The target is a bacterial orotate phosphoribosyltransferase.

Target sequence: MVLSKDTAKKTAELLLQINAIKLNPENPFSWASGWKSPIYCDNRIILSYPPIRNFVREEIAKQVEKLYGKPDVIAGVATGAIGIGMLVADYLGLPFIYVRPEAKSHGRQNQIEGALEANQTVVVIEDLISTGKSSLNAVNALQDAGAKIKGMVAIFTYGFDVANENFKQHNLELHTLSDYEHLIEQASETNYIKEEQFKTLLEWKKNPSKWQQ

Starting minibinder: GYEGMSLDERIAALGERTAGMSEAEARAFLEEVLREAIEAGDELLIRATLRTMIYNEAAFYRAAGEKVSDEELFEIQMEAEYPYRDIVRELQ

Predicted structure:
């Protein structure tokens, strides 16, 4: 859930500006699966743009403090959130760990790097949420180690219904700086996309496997 | 090799070669094929191998009893292609 519309729009603007998110329904990305997609996300790019990563770091840190106060530990989900997660932890003056998700059919052991003790409170940082399954696998590993997970803050989510269901089933709050709906609204408002392209972008999220098939 | 094959023929050949392999064996084999295809600049084999990796991963999740929705396949393909993103961008 987005806490601030202004933060969501500014985050979307910055991610589009540096091509961390590419949004182009006229020249869509061709996945090897055969799918076409008007959007491609690689939020790790922000690490190479200090003003933008500083904005993202500070906004995540503000939301962590507002939502959860001072957790004992900040955890970044590997690999995408190690960098931004460490920057958030440093900004807050808190210990940092990172956690590798395992493949869905594999075990959870040895997923945590850094020091974590049972009953410590943890806020988890992510860069991108699609289904949430890998992020929640990382949460399971932290909980198995005895951590008290307060919630998760991510840079961006596609906002798929399946992700909402997965976080609800896990009884875990997800907050994001921005999401797909704010992204396409911001892109339309700034003429990054044409107004007529807005409708097809709404259709993509509803049925991504069949978009322009 | 795979020279002269169409995209579909390459996909079928890779499917036959990975049939009956464990998840780890298929992944290792396909990663090696992909490395060789990249070195050779064989765009059809790059595309065929990535597609096989994506659908084999989905099949292994299904065999483990998991439902693989369109959104989950979208996530699988993002994760499978990400290590090769520089090459994949050149193919666009």
């Amino acid at each position: 859930m987005v806490l601030s519309k202004d933060t969501a729009k500014k985050t979307a603007e910055l991610l589009l500006q540096i091509n961390a998110i590419k949004l182009n329904p006229e020249n869509p990305f061709s996945w090897a699966s055969g799918w076409k997609s008007p959007i491609y996300c690689d939020n790790r790019i922000i690490l190479s743009y200090p003003p933008i990563r500083n904005f993202v770091r500070e906004e995540i840190a503000k939301q962590v403090e507002k939502l959860y106060g001072k957790p004992d530990v900040i955890a970044g989900v590997a690999t995408g959130a190690i960098g931004i997660g460490m920057l958030v932890a440093d900004y807050l003056g808190l210990p940092f760990i990172y956690v590798r998700p395992e493949a869905k059919s594999h075990g959870r052991q040895n997923q945590i790097e850094g020091a974590l003790e049972a009953n410590q409170t943890v806020v988890v940082i992510e860069d991108l949420i699609s289904t949430g399954k890998s992020s929640l696998n990382a949460v399971n590993a932290l909980q198995d180690a005895g951590a008290k997970i307060k919630g998760m803050v991510a840079i961006f989510t596609y906002g798929f219904d399946v992700a909402n269901e997965n976080f609800k089933q896990h009884n875990l709050e997800l907050h994001t700086l921005s999401d797909y709906e704010h992204l396409i609204e911001q892109a339309s408002e700034t003429n990054y996309i044409k107004e007529e392209q807005f409708k097809t972008l709404l259709e993509w999220k509803k049925n991504p496997s069949k978009w322009q098939q | 090799g795979y020279e002269g094959m169409s995209l579909d023929e390459r996909i079928a050949a890779l499917g036959e070669r990975t049939a009956g392999m464990s998840e780890a064996e298929a992944r290792a084999f396909l990663e090696e094929v992909l490395r060789e295809a990249i070195e050779a600049g064989d765009e059809l084999l790059i595309r065929a191998t990535l597609r096989t990796m994506i659908y084999n991963e989905a099949a292994f999740y299904r065999a483990a009893g998991e439902k693989v929705s369109d959104e989950e396949l979208f996530e699988i393909q993002m994760e499978a292609e990400y290590p090769y993103r520089d090459i994949v961008r050149e193919l666009q």

All structures and effects here are computed, by comparing predicted interfaces, and none is measured.

The first step is Gln92Asn, which is predicted to perform worse against the target than the starting design. The binder's terminal residue still rests against target Phe29 and Ser30 and hydrogen bonds to the Ser30 backbone, so the local contacts don't explain the drop. Elsewhere, binder Glu23, Tyr61 and Glu66 lose touch with target Lys104 and Ser105, possibly because the shorter amide shifts the pose. The start remains the running best.

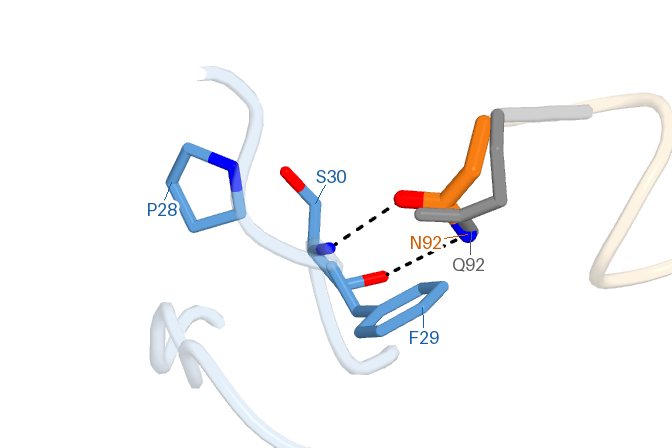
Gln92Asn beside target Phe29 and Ser30, with the old side chain gray, the new one orange and target residues blue. Throughout, dashed lines are the polar contacts of just the one model drawn; the text follows the consensus of the predictions, so the two can differ.

After Tyr82Gln, the binder is expected to hold on more loosely than the running best. From the binder's fourth helix, the tyrosine lies against target Asp42 and Arg44 and hydrogen bonds to Asp42. Glutamine only grazes them, while binder Arg85 ends up near the like charge of Arg44. The ring's reach and flat surface probably both matter, and Tyr82 stays.

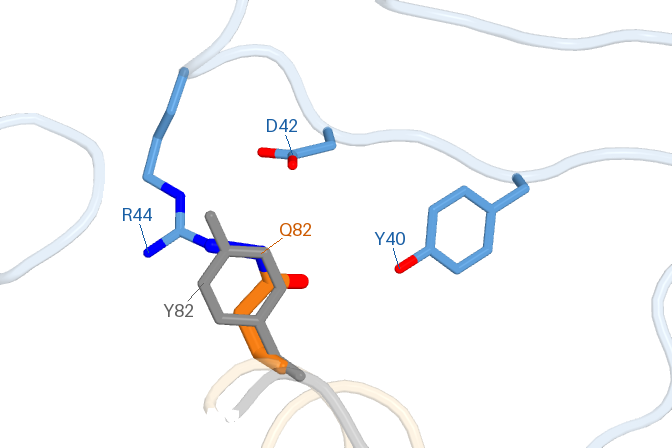
Tyr82Gln with target Tyr40, Asp42 and Arg44.

With Ala64Glu, the modelled binder engages the target far less readily. Ala64, in the third helix, makes no lasting contact with the target, and the variant cannot be placed reliably, so there are no new contacts to interpret. A larger, charged side chain might disturb the binder's own structure, but that is a guess. The mutation is dropped.

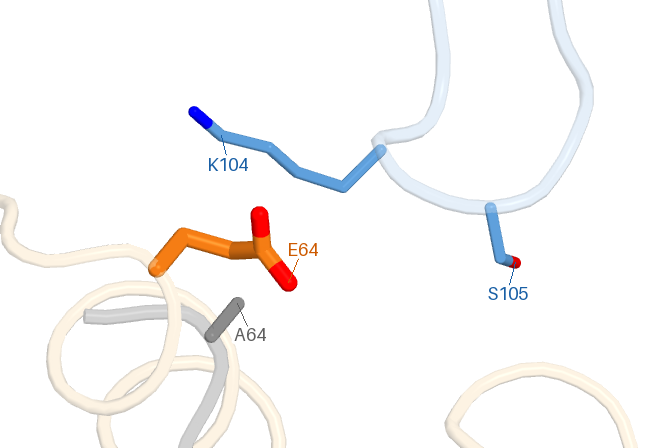
Ala64Glu with target Lys104 and Ser105.

Predicted affinity following Glu23Asp comes out about the same. Glu23, in the binder's second helix, hydrogen bonds to target Ser105, and the shorter aspartate no longer reaches it. That bond apparently contributes little. With nothing gained, the running best keeps Glu23.

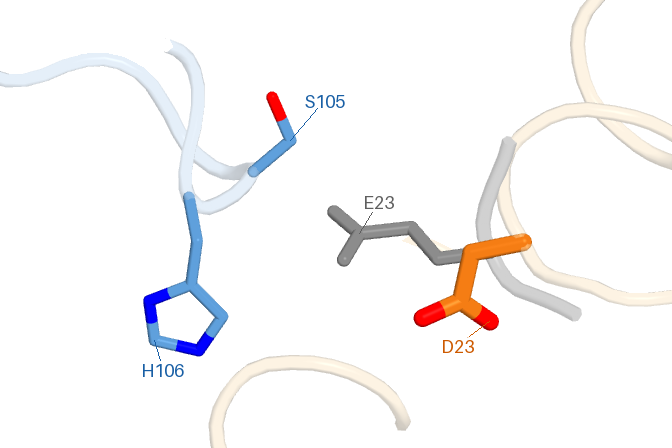
Glu23Asp with target Ser105 and His106.

For Ile87Val, the computed verdict on binding is favorable. Neither side chain at this position in the fifth helix has a persistent target contact, so the interface offers no direct explanation. Removing a methyl group may let the helix settle differently. Binder Glu23 and Glu66 lose their contacts with target Ser105 and Lys104, another hint that those are dispensable. This variant becomes the running best.

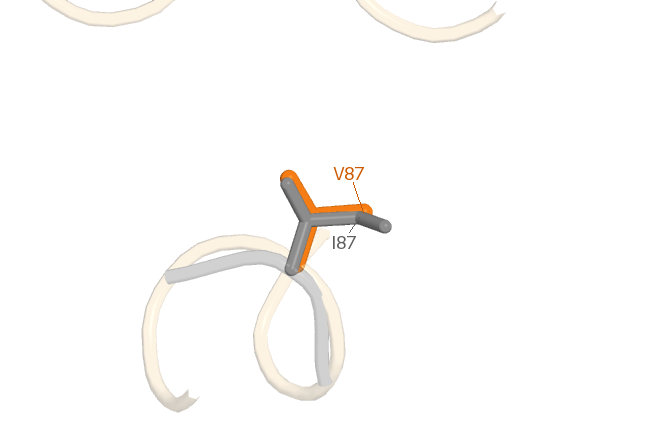
Ile87Val, with no target residue near enough to be drawn.

The Asp70Ser variant is predicted to do worse than the running best. Asp70, in the fourth helix, touches target Trp35 and hydrogen bonds to Ser209. Serine bonds to both Asn207 and Ser209 but gives up Trp35, and binder Leu50 and Arg51 lose contact with target Ala32. The new hydrogen bonds seem not to make up for the lost packing, so Asp70 stays.

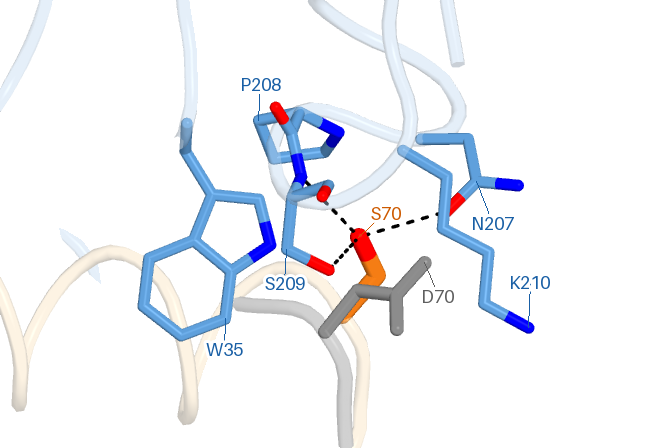
Asp70Ser with target Trp35, Asn207, Pro208 and Ser209.

After Leu73Met, the binder is expected to grip the target more tightly. Both residues sit against target Trp35 from the fourth helix, but methionine is unbranched and flexible, and may fit the indole ring more comfortably. Binder Asp70 also picks up target Pro208 and a hydrogen bond to the Ser209 backbone, although binder Phe74 loses Trp35. Met73 joins Val87 in the running best.

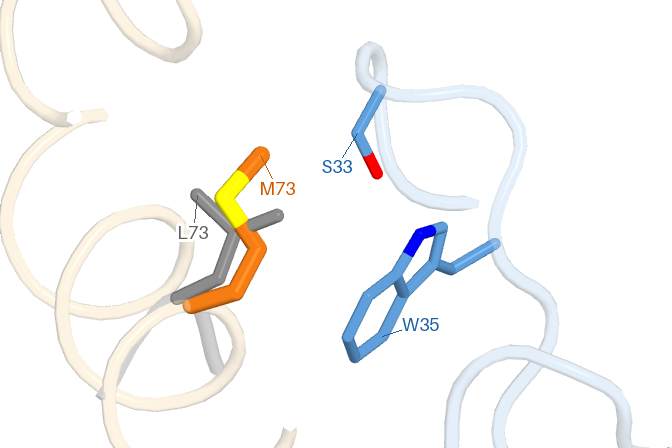
Leu73Met with target Ser33 and Trp35.

With Phe74Leu, the modelled binder takes to the target more readily. The phenylalanine sits among target Trp31, Tyr158, Phe160 and Trp204. Leucine keeps Phe160 and Trp204 and trades the others for Trp35 and Pro208, while binder Met78 gains target Tyr40. An aromatic pocket need not be filled with another ring, and here the smaller hydrophobe may let the helix seat better. Leu74 is carried forward with Met73 and Val87.

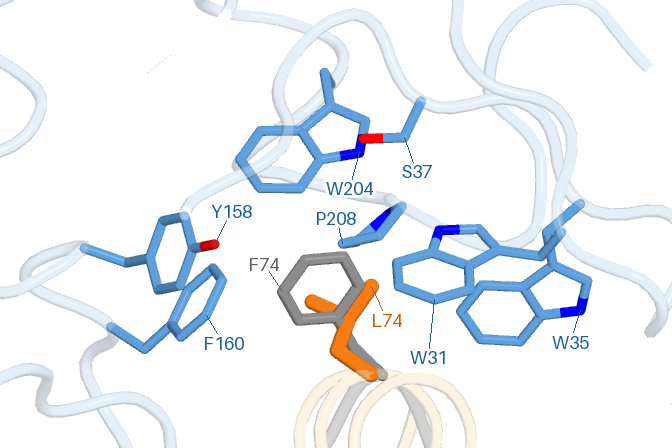
Phe74Leu among target Trp31, Trp35, Tyr158, Phe160, Trp204 and Pro208.

Computed affinity following Gln92Val is much lower. Glutamine lies against target Phe29 and hydrogen bonds to the Ser30 backbone, whereas valine does neither and merely brushes Asn27. Binder Val88 loses Phe29 too, and binder Ile54 comes off target Ala32. Since asparagine also fell short, the terminus seems to need glutamine's length along with its amide. Gln92 is retained.

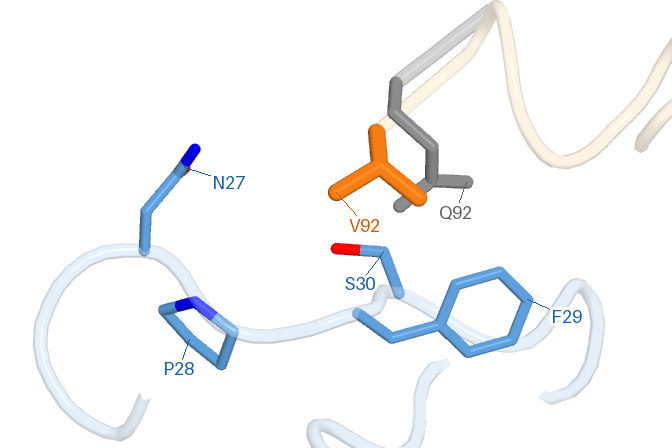
Gln92Val with target Asn27, Pro28, Phe29 and Ser30.

For Leu50Val, the predicted verdict is strongly unfavorable. Leu50, in the third helix, only skims target Ala32, and valine actually makes fuller contact with it. Farther away, binder Val88 loses target Phe29, which explains a drop this large only in part. Valine branches close to the backbone and suits helices less well than leucine, so the cost may lie within the binder. Leu50 stays.

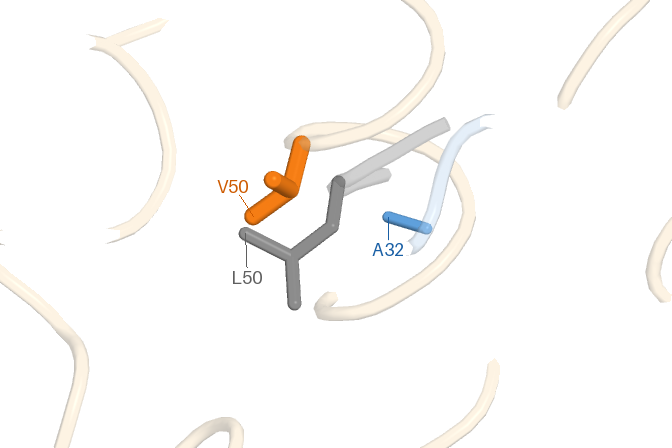
Leu50Val with target Ala32.

The Glu71Phe variant is expected to perform far worse than the running best. Glu71, in the fourth helix, rests against target Phe160 and Val162, and phenylalanine keeps both and adds Pro208. However, binder Ile54 comes away from target Ala32 and Ser33, and binder Tyr55 loses its hydrogen bond to the Ser33 backbone. The ring may gain its local contact by tilting the third helix off that loop. Glu71 is kept.

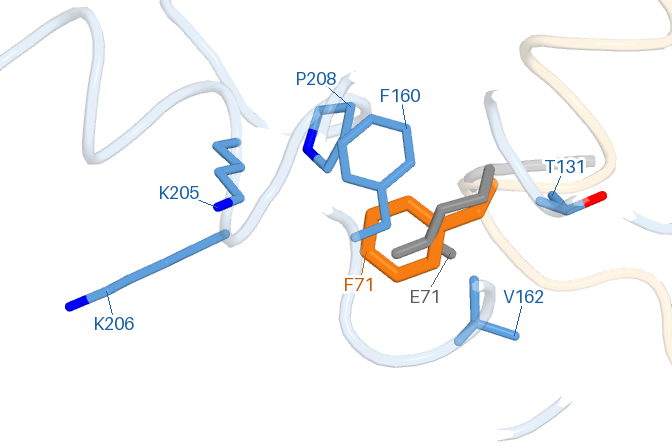
Glu71Phe with target Phe160, Val162 and Pro208.

After Asp70Ser, now made alongside Met73 and Leu74, the binder is predicted to hold on far more loosely. Here aspartate touches target Trp35, Pro208 and Ser209 and hydrogen bonds to both the side chain and backbone of Ser209. Serine loses those bonds and Pro208, and binder Leu74 shifts from target Trp35 and Pro208 toward Trp31 and Tyr158. The greater cost this time may reflect how much more Asp70 now does, and it again stays.

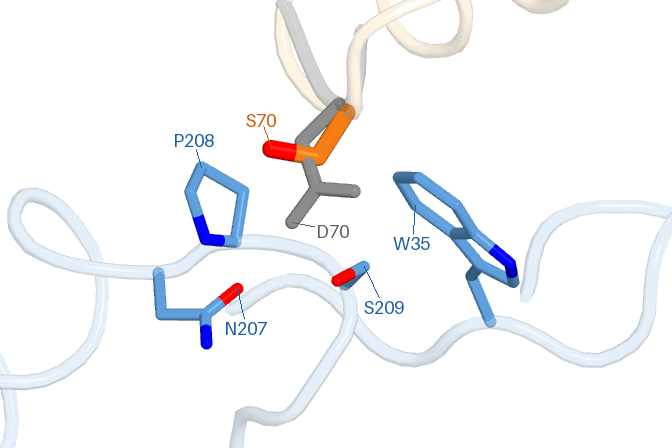
Asp70Ser with target Trp35, Pro208 and Ser209.

With Tyr82Arg, the modelled binder engages the target much less readily. Arginine might look like a partner for target Asp42, but it loses the tyrosine's hydrogen bond there and lies against target Arg44, positive charge beside positive charge. Binder Arg85 forms a salt bridge with Asp42 but also approaches Arg44. Repulsion probably compounds the loss of the ring, and the running best keeps Tyr82.

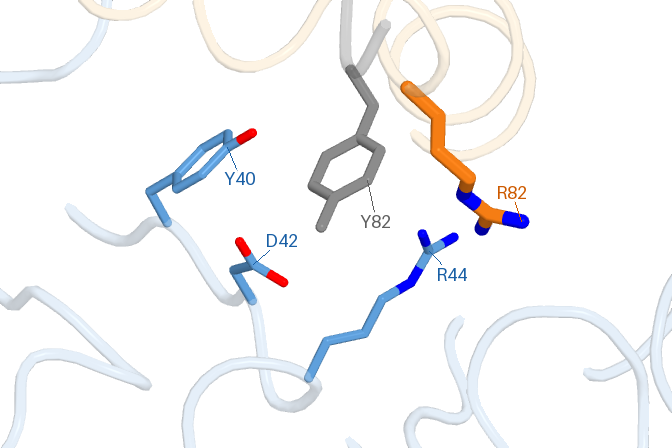
Tyr82Arg with target Tyr40, Asp42 and Arg44.

Predicted affinity following Met73Tyr falls sharply. Tyrosine keeps methionine's contact with target Trp35 and extends to Ser33, but binder Tyr55 loses Ser33 and binder Ile54 loses target Ala32. The rigid ring appears to crowd the third helix away from that loop. Taken with the leucine result, this suggests the position suits a slim, adaptable side chain, and Met73 remains.

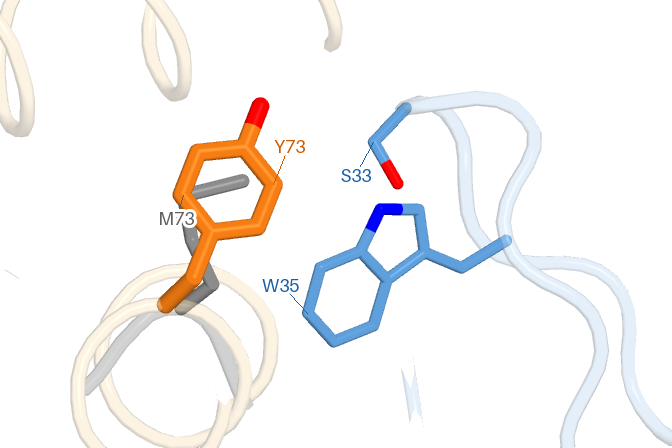
Met73Tyr with target Ser33 and Trp35.

For Glu81Lys, the computed verdict is heavily unfavorable. Glu81, in the fourth helix, lies against target Trp31 and hydrogen bonds to the Ala32 backbone. The lysine variant has no dependable docked arrangement, so its contacts are unknown. A carboxylate can accept a hydrogen bond from a backbone NH and lysine cannot, which is one plausible cause. The mutation is discarded.

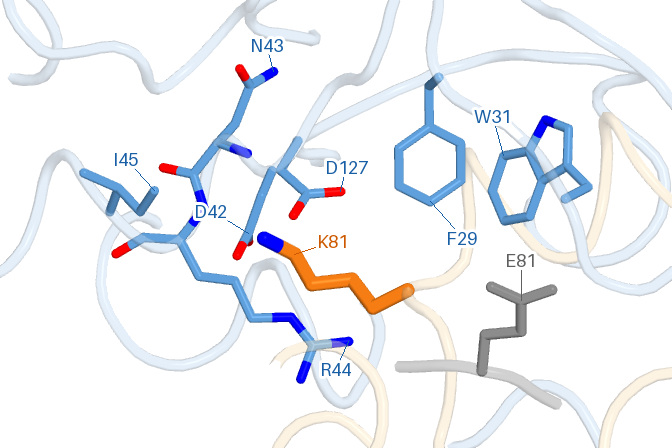
Glu81Lys, laid onto the earlier design's pose, with target Phe29, Trp31, Asp42 and Arg44.

The Ile54Val variant is predicted to fare far worse than the running best. From the third helix, Ile54 covers target Ala32 and Ser33, and valine keeps no regular contact with the target. Binder Glu81 gains some contact with Ala32, apparently too little to compensate. The same loss of a methyl group that helped at position 87 seems to leave a gap here, so Ile54 stays.

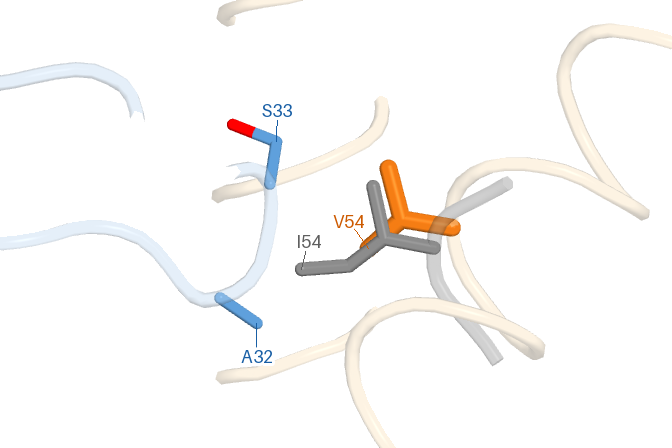
Ile54Val with target Ala32 and Ser33.

The best design overall carries Leu73Met/Phe74Leu/Ile87Val. It is predicted to bind far better than the start, and its modelled interface is a confident one.

Final sequence: GYEGMSLDERIAALGERTAGMSEAEARAFLEEVLREAIEAGDELLIRATLRTMIYNEAAFYRAAGEKVSDEEMLEIQMEAEYPYRDVVRELQ

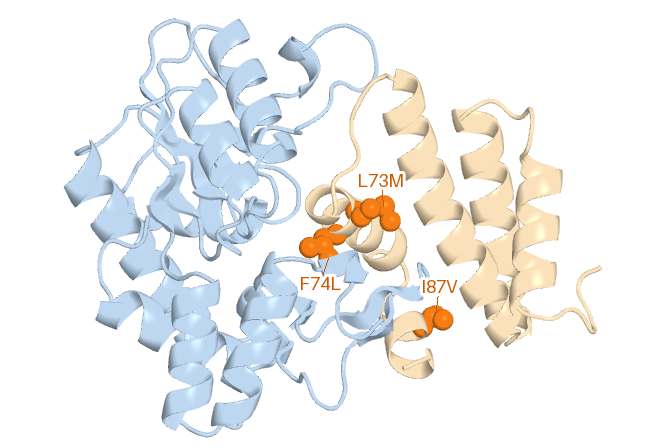
The final complex, with the target pale blue, the binder pale orange and the side chains that differ from the start as orange spheres.

The predictions favor a binder whose fourth helix meets the target's aromatic surface with medium-sized hydrophobes: Met73 on target Trp35, Leu74 among target Trp35, Phe160, Trp204 and Pro208, and Met78 on target Trp31 and Tyr40. Polar anchors flank them, with Asp70 bonding to target Ser209, Glu81 to the target's Ala32 backbone and Tyr82 to target Asp42. Binder Glu72, Glu75 and Gln77 pair with target Lys133, Thr131 and Ser33 respectively, though their importance is untested, as is that of Met78.

The target's Ala32 and Ser33 loop appears to need close cover from binder Ile54 and Tyr55, and target Phe29 is best met by binder Val88 and a full-length Gln92. Away from the main contacts, the predictions prefer leucine at binder position 50, alanine at 64 and valine at 87. They argue against aromatic rings at 71 and 73, positive charge at 81 and 82, and shorter side chains at 54, 70 and 92. Above all, they disfavor gaining a local contact at the price of pulling the third helix off the target's loop.